The target was Pre-mRNA-splicing factor ISY1 homolog.

Target sequence: MPHSQERRPFLASECNELPKAEKWRRQIISEISKKVAQIQNAGLGEFKIRDLNDEINKLLREKGHWEVRIKELGGPDYRVRI

Starting minibinder sequence: MSEDDDELEEIREIVEERLRIFDEQLERFRRAPDGGPRSEARRKVIEAARRRLKQLLEKLEEQ

A model of the two together, with the target as the first chain:
Amino acid sequence: MPHSQERRPFLASECNELPKAEKWRRQIISEISKKVAQIQNAGLGEFKIRDLNDEINKLLREKGHWEVRIKELGGPDYRVRI
Amino acid sequence: MSEDDDELEEIREIVEERLRIFDEQLERFRRAPDGGPRSEARRKVIEAARRRLKQLLEKLEEQ
Repeated sequence: MPHSQERRPFLASECNELPKAEKWRRQIISEISKKVAQIQNAGLGEFKIRDLNDEINKLLREKGHWEVRIKELGGPDYRVRI
Repeated sequence: MSEDDDELEEIREIVEERLRIFDEQLERFRRAPDGGPRSEARRKVIEAARRRLKQLLEKLEEQ
């Protein structure tokens, strides 16, 4: 079988297919959920929480870039909540 | 879209619970006798972590 695992593009501008951009946005939300769950489950020291927080903030910025791209591709505007 | 909203809400709830834990830790420092420079340093690290997590919660509430 050919190698089938697709990696999320580093730049949202490289994605030209709305269903894929939506998939990448959902993947980012799932990654945020996993990191936030580590805050709950690890019995963490303060430095580990800082590191997780920094990682989550990076993911939130990337989620924003994908939301802009989704709008560009004709999808929903997630920045406006109904 | 409600599935994404539900997951984001669960994420916010976890962050809020961790903030409550930090508040309890900081309250113990307020009630405890002075524990010296190591205790003060730990309190300051906890306060900084709490501040960053509160900023994260504010960002999550904008989602």

All structures and binding outcomes here are predictions from modeled interfaces, not measurements.

## Variant 1: Arg42 to Met

The binder's Arg42, in helix 2, had no lasting contact with the target. Mutating it to Met was predicted to leave binding about the same. Met42 did not engage the target either, and the starting design was kept.

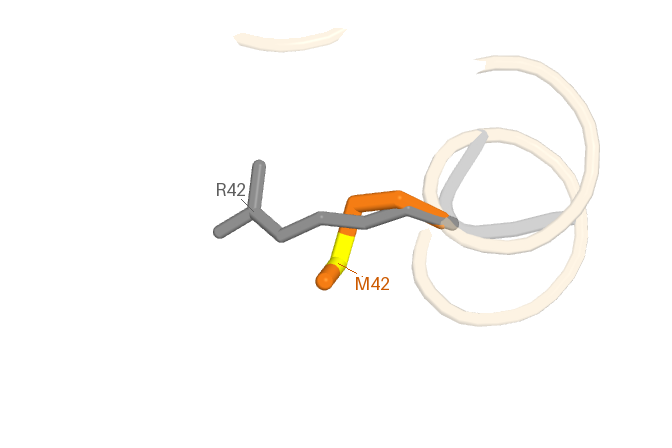
Arg42 to Met, with the old binder overlaid on the new pose, the old side chain gray and the new orange; target residues, blue in close-ups, are too distant to appear here. Each close-up shows one of several predicted models, with close polar atoms joined by dashes; some don't hold up in repeat predictions, and the text doesn't count them.

## Variant 2: Ile11 to Met, Ile21 to Arg

Both mutations were in binder helix 1, where Ile11 lay against the target's Ile32, Ser33 and Val36, and Ile21 had no regular partner. The variant was predicted to bind far better and became the best design so far.

Met11 kept the same neighbors, Arg21 hydrogen-bonded to the backbone of target Gln40, and binder Ala49 came to rest on target Glu46. Flexible Met may have fitted this largely nonpolar patch more closely, but neither mutation was tried alone.

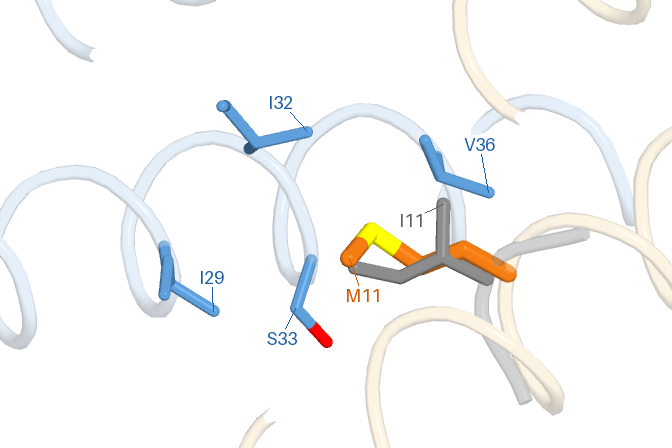
Ile11 to Met beside target Ile29, Ile32, Ser33 and Val36.

## Variant 3: Ala49 to Val, Leu56 to Phe

This variant enlarged two residues of binder helix 2: Ala49, which touched target Glu46, and Leu56, which sat against target Asn53 and Ile56. The pair was computed to be strongly unfavorable and was dropped. The binder could not be placed reliably, so crowding by the bulkier side chains is only a possible cause.

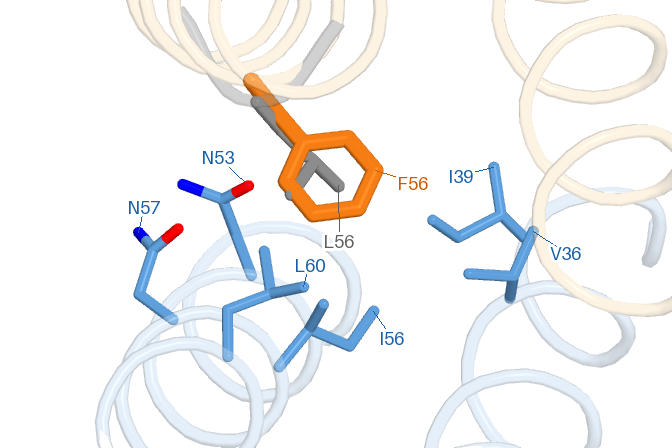
Leu56 to Phe, overlaid on the earlier pose, with target Val36, Ile39, Asn53, Ile56, Asn57 and Leu60.

## Variant 4: Leu8 to Phe, Val45 to Ser, Glu62 to Ala

In the best design so far, Leu8 in helix 1 and Glu62 in helix 2 had no consistent target contact, while Val45 in helix 2 leaned on target Glu46. Together the mutations were predicted to improve binding, and all three were carried forward.

Phe8 reached target Ile29 and Lys63, Ser45 only grazed Glu46, and the Ala62 backbone hydrogen-bonded to target Arg81. Binder Arg21 lost its bond to target Gln40, and binder Leu60 parted from the target's Leu60. The new aromatic packing may have outweighed these losses, though this variant could not separate the contributions.

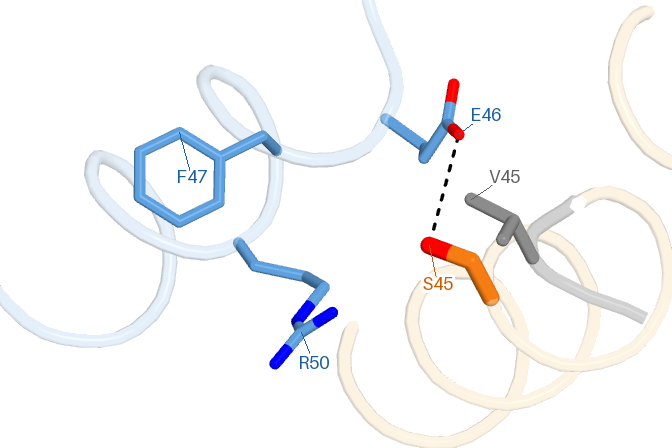
Val45 to Ser near target Glu46, Phe47 and Arg50.

## Variant 5: Arg42 to His

By now, Arg42 in binder helix 2 formed a salt bridge with target Glu46. Its mutation to His was computed to be roughly neutral and was not kept. His42 had no stable target contact, suggesting that the bridge contributed little.

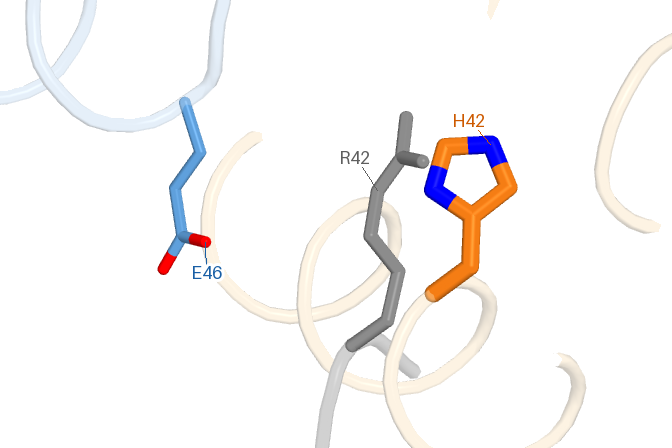
Arg42 to His with target Glu46.

## Variant 6: Glu7 to Ser, Ser45 to Arg, Lys59 to Arg

Binder Glu7, in helix 1, lay on target Ile29 and Ser33 and hydrogen-bonded to the latter. In helix 2, Ser45 brushed target Glu46 and Lys59 hydrogen-bonded to target Asn57. Predicted binding hardly moved, and the best design so far stood.

Ser7 lost its hold on the target, Arg45 met Glu46 and Phe47 and formed a salt bridge with Glu46, and Arg59 touched Asn57 without the hydrogen bond. Gains and losses may have canceled, or each may have been small.

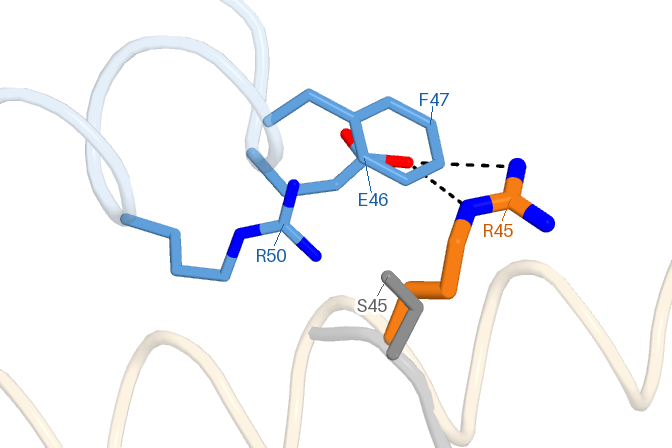
Ser45 to Arg beside target Glu46, Phe47 and Arg50.

## Variant 7: Asp4 to Leu, Glu7 to Lys, Phe8 to Asn

Early in binder helix 1, Asp4 formed a salt bridge with target Arg25, Glu7 contacted target Ile29 and Ser33, and Phe8 rested on target Ile29 and Lys63. Replacing all three was predicted to impair binding severely, and the variant was discarded.

No dependable pose emerged. Losing an acid opposite Arg25 together with an aromatic ring could have loosened this end of the helix, but no single mutation can be blamed.

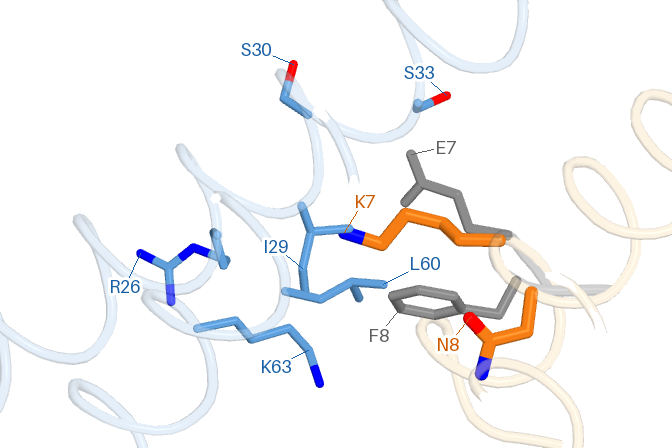
Glu7 to Lys and Phe8 to Asn, overlaid on the earlier pose, with target Arg26, Ile29, Ser30, Ser33, Leu60 and Lys63.

## Variant 8: Ile14 to Leu, Gln63 to Tyr

Ile14 in binder helix 1 sat against target Val36 and Gln40. The binder's last residue, Gln63, touched target Leu60 and hydrogen-bonded to target Lys63 and, through its backbone, Arg81. This variant was predicted to bind far worse and was set aside.

Leu14 retained both neighbors and added a backbone hydrogen bond to Gln40, whereas Tyr63 kept only Leu60. The lost terminal hydrogen bonds probably mattered, although the altered branching at position 14 may also have had a cost.

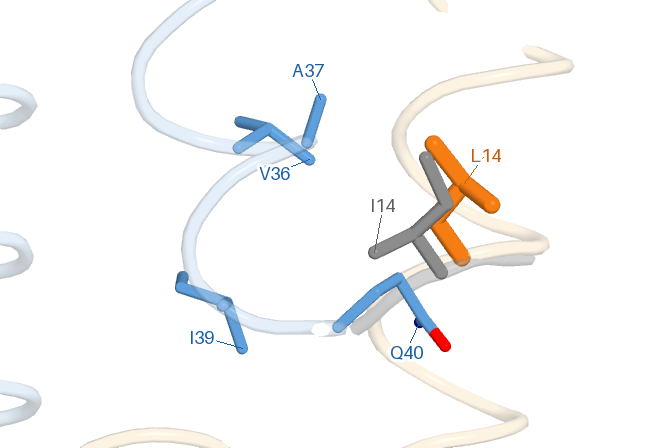
Ile14 to Leu among target Val36, Ala37, Ile39 and Gln40.

## Variant 9: Ala48 to Arg

Ala48, in binder helix 2, made no persistent contact with the target. Mutation to Arg was computed to be favorable, giving a new best design so far.

Arg48 lay against target Glu46 and formed a salt bridge with it, while binder Gln63 lost its backbone bond to target Arg81. The long, positive side chain likely helped by reaching an acid that Ala could not.

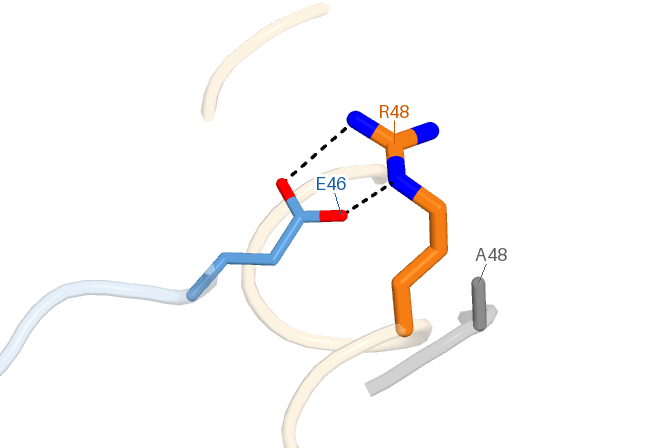
Ala48 to Arg with target Glu46.

## Variant 10: Glu13 to Arg

This mutation reversed the charge of Glu13, a residue of binder helix 1 with no regular target partner. The variant was predicted to bind about as well and was not adopted. Arg13 also stayed out of the interface, which probably explains the indifference.

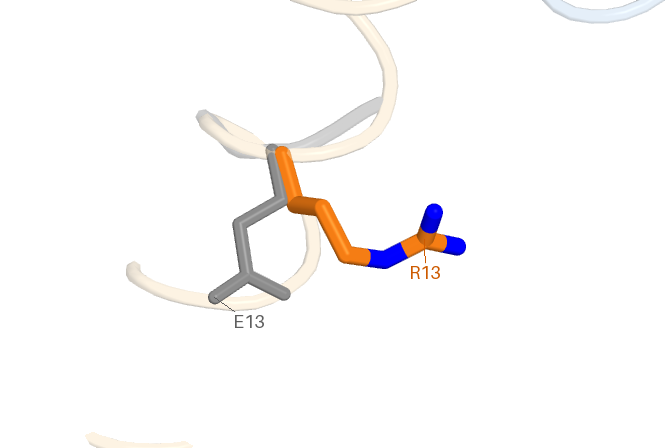
Glu13 to Arg, with no target residue near enough to show.

## Variant 11: Glu7 to Thr, Ile46 to Ala

Binder Glu7 still touched target Ile29 and Ser33, hydrogen-bonding to Ser33, while Ile46 in helix 2 had no lasting target contact. The mutations made little difference to predicted binding, and neither was retained. Thr7 kept only Ile29, and binder Gln63 regained its backbone bond to target Arg81, a possible compensation.

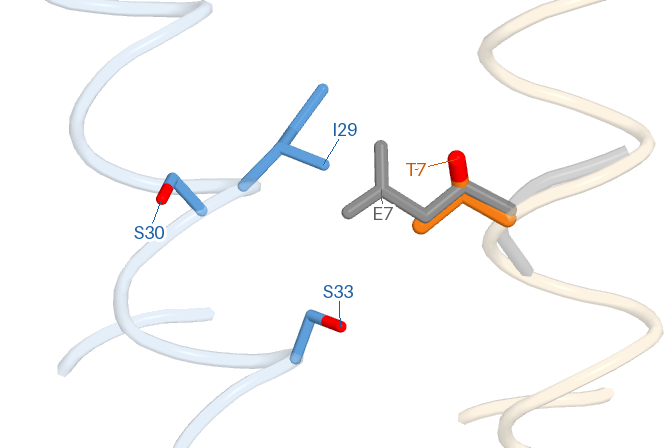
Glu7 to Thr near target Ile29, Ser30 and Ser33.

## Variant 12: Glu7 to Thr

Here binder Glu7, with the same contacts to target Ile29 and Ser33, was mutated alone. The result was computed to be essentially neutral, so Glu7 stayed. Thr7 again touched only Ile29, this time with no gain elsewhere, suggesting that the Ser33 hydrogen bond was dispensable.

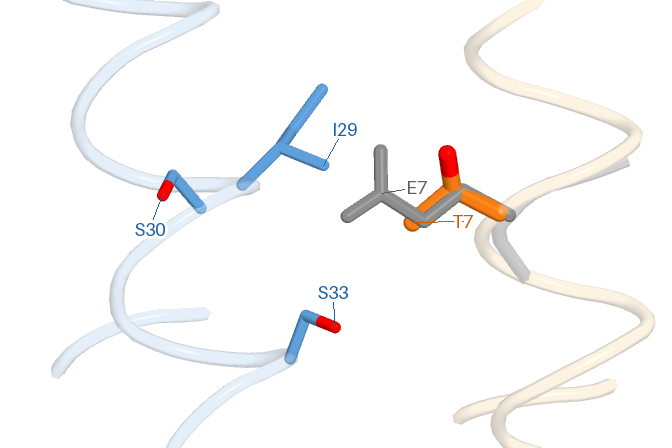
Glu7 to Thr with target Ile29, Ser30 and Ser33.

## Variant 13: Gln63 to Tyr

At the binder's C-terminus, Gln63 rested on target Leu60 and hydrogen-bonded to target Lys63. Tyr on its own was predicted to impair binding and was rejected.

The ring preserved the Leu60 contact but not the hydrogen bond, which the Gln amide was probably better placed to accept. The larger drop in variant 8 hints that Ile14 to Leu also hurt, though that variant had a different parent.

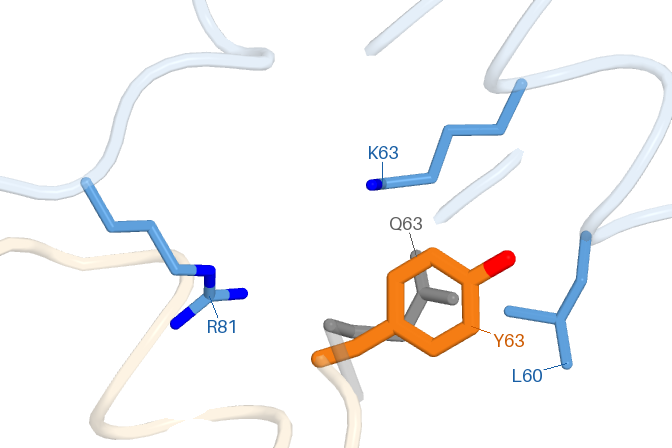
Gln63 to Tyr beside target Leu60, Lys63 and Arg81.

## Variant 14: Met1 to Ser

Met1 preceded binder helix 1 and had no settled contact with the target. With Ser there, predicted binding was much the same, and the mutation was not kept. Ser1 found no partner either, and the return of the backbone bond from binder Gln63 to target Arg81 apparently counted for little.

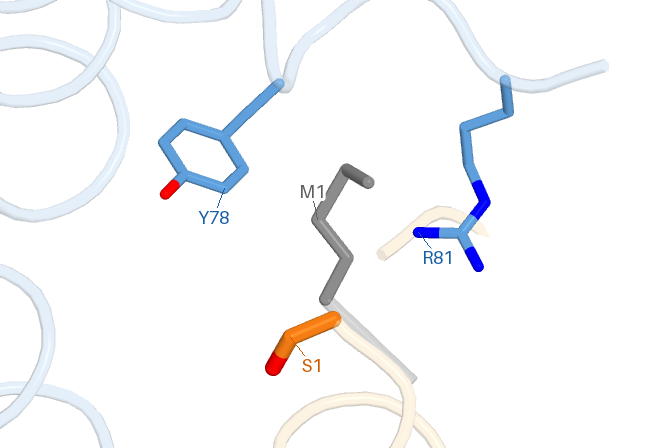
Met1 to Ser with target Tyr78 and Arg81.

## Variant 15: Phe8 to Gln

Phe8 in binder helix 1 lay against target Ile29 and Lys63. The Gln variant was predicted to bind worse, so Phe remained.

Gln8 held neither contact. A large nonpolar ring likely covers Ile29 and the hydrocarbon part of Lys63 better than a polar amide does. This also fits the earlier Leu8, which was smaller and did not hold on to Ile29.

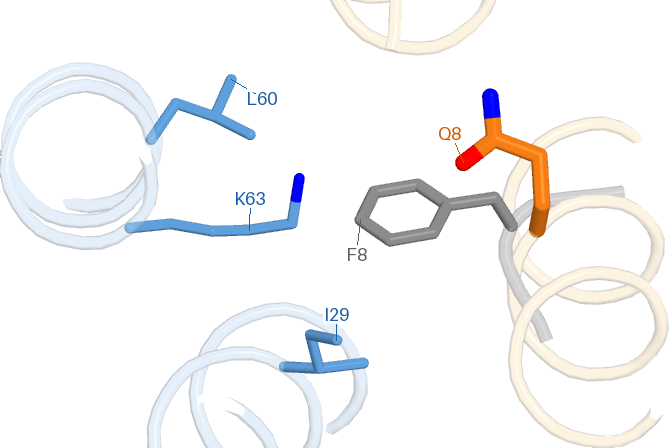
Phe8 to Gln near target Ile29, Leu60 and Lys63.

## Variant 16: Glu7 to Thr, Phe22 to Tyr

In binder helix 1, Glu7 contacted target Ile29 and Ser33, and Phe22 met target Ile49. Mutating both was computed to be neither favorable nor unfavorable, leaving the best design so far in place. Thr7 and Tyr22 only skimmed those same residues, so close packing at these positions seemed to matter little.

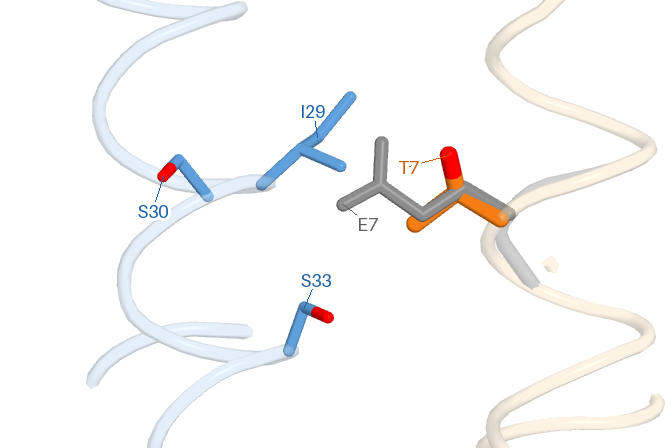
Glu7 to Thr alongside target Ile29, Ser30 and Ser33.

## Variant 17: Glu7 to Pro, Ser45 to Thr

Binder Glu7 had its usual contacts with target Ile29 and Ser33, and Ser45 in helix 2 now hydrogen-bonded to target Glu46. The combination was computed to be unfavorable and went no further.

Pro7 touched only Ile29, Thr45 met Glu46 without a hydrogen bond, and binder Asp4 lost its salt bridge to target Arg25. Since Thr was tolerated at position 7, Pro, which lacks a backbone NH, may have disturbed the helix. The mutation at position 45 could also have contributed.

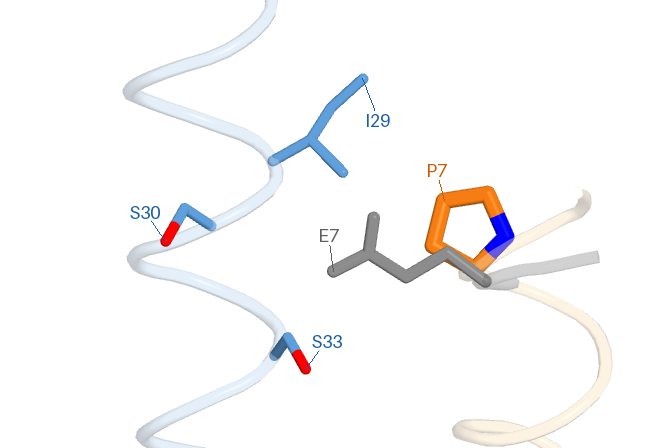
Glu7 to Pro with target Ile29, Ser30 and Ser33.

## Variant 18: Glu7 to Ser

This mutation shortened binder Glu7, which lay on target Ile29 and Ser33 and hydrogen-bonded to Ser33. The variant was predicted to bind about equally well and was not taken up. Ser7 made only glancing contact with Ile29, another sign that the Glu side chain added little.

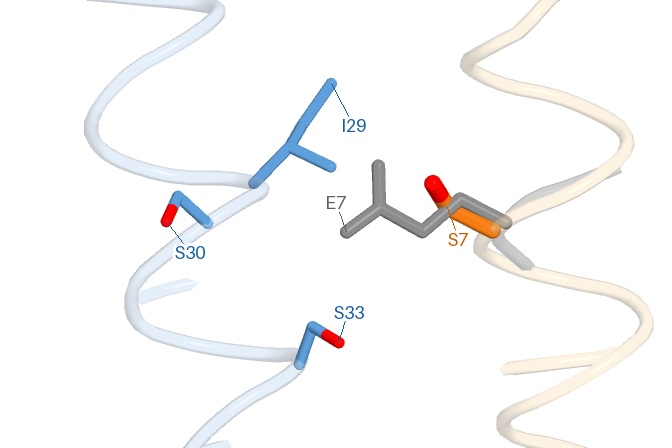
Glu7 to Ser beside target Ile29, Ser30 and Ser33.

## The resulting design

Variant 9 was the best overall and was predicted to bind far better than the starting design, with a confidently modeled interface. It carried Leu8 to Phe, Ile11 to Met, Ile21 to Arg, Val45 to Ser, Ala48 to Arg and Glu62 to Ala.

Final sequence: MSEDDDEFEEMREIVEERLRRFDEQLERFRRAPDGGPRSEARRKSIERARRRLKQLLEKLEAQ

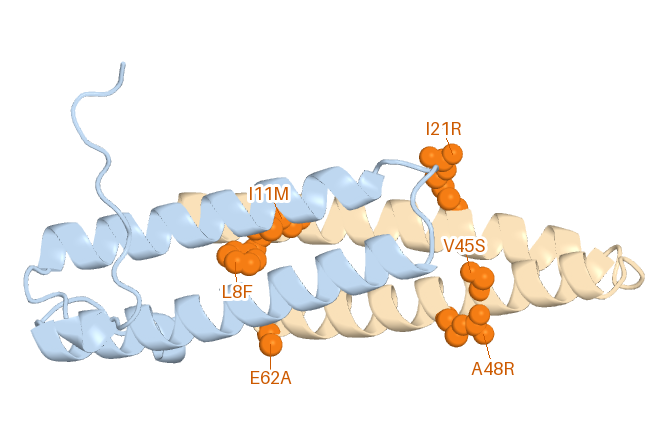
The final complex, with the target pale blue, the binder pale orange and side chains that differ from the start as orange spheres.

## What the predictions favored

Along binder helix 1, the predictions favored nonpolar side chains: Phe8 on target Ile29 and Lys63, Met11 on target Ile32, Ser33 and Val36, and Ile14 on target Val36 and Gln40. Of these, only Phe8 was supported by a single mutation. Elsewhere they favored a long, positive residue at binder position 48 to pair with target Glu46, and Gln at position 63 to hydrogen-bond with target Lys63.

Binder Asp4, Ser45 and Leu56 met target Arg25, Glu46 and Ile56, respectively, but were mutated only in combinations. Binder Arg18, Arg52 and Leu53 also lined the interface and were never varied. Binder positions 1, 13 and 42 tolerated the replacements tried, and position 7 accepted Ser or Thr.

The predictions argued against Gln at binder position 8 and Tyr at 63. Less directly, because these came in combinations, they argued against Pro at 7, Leu at 14, extra bulk at both 49 and 56, and stripping the acids at 4 and 7 along with the ring at 8.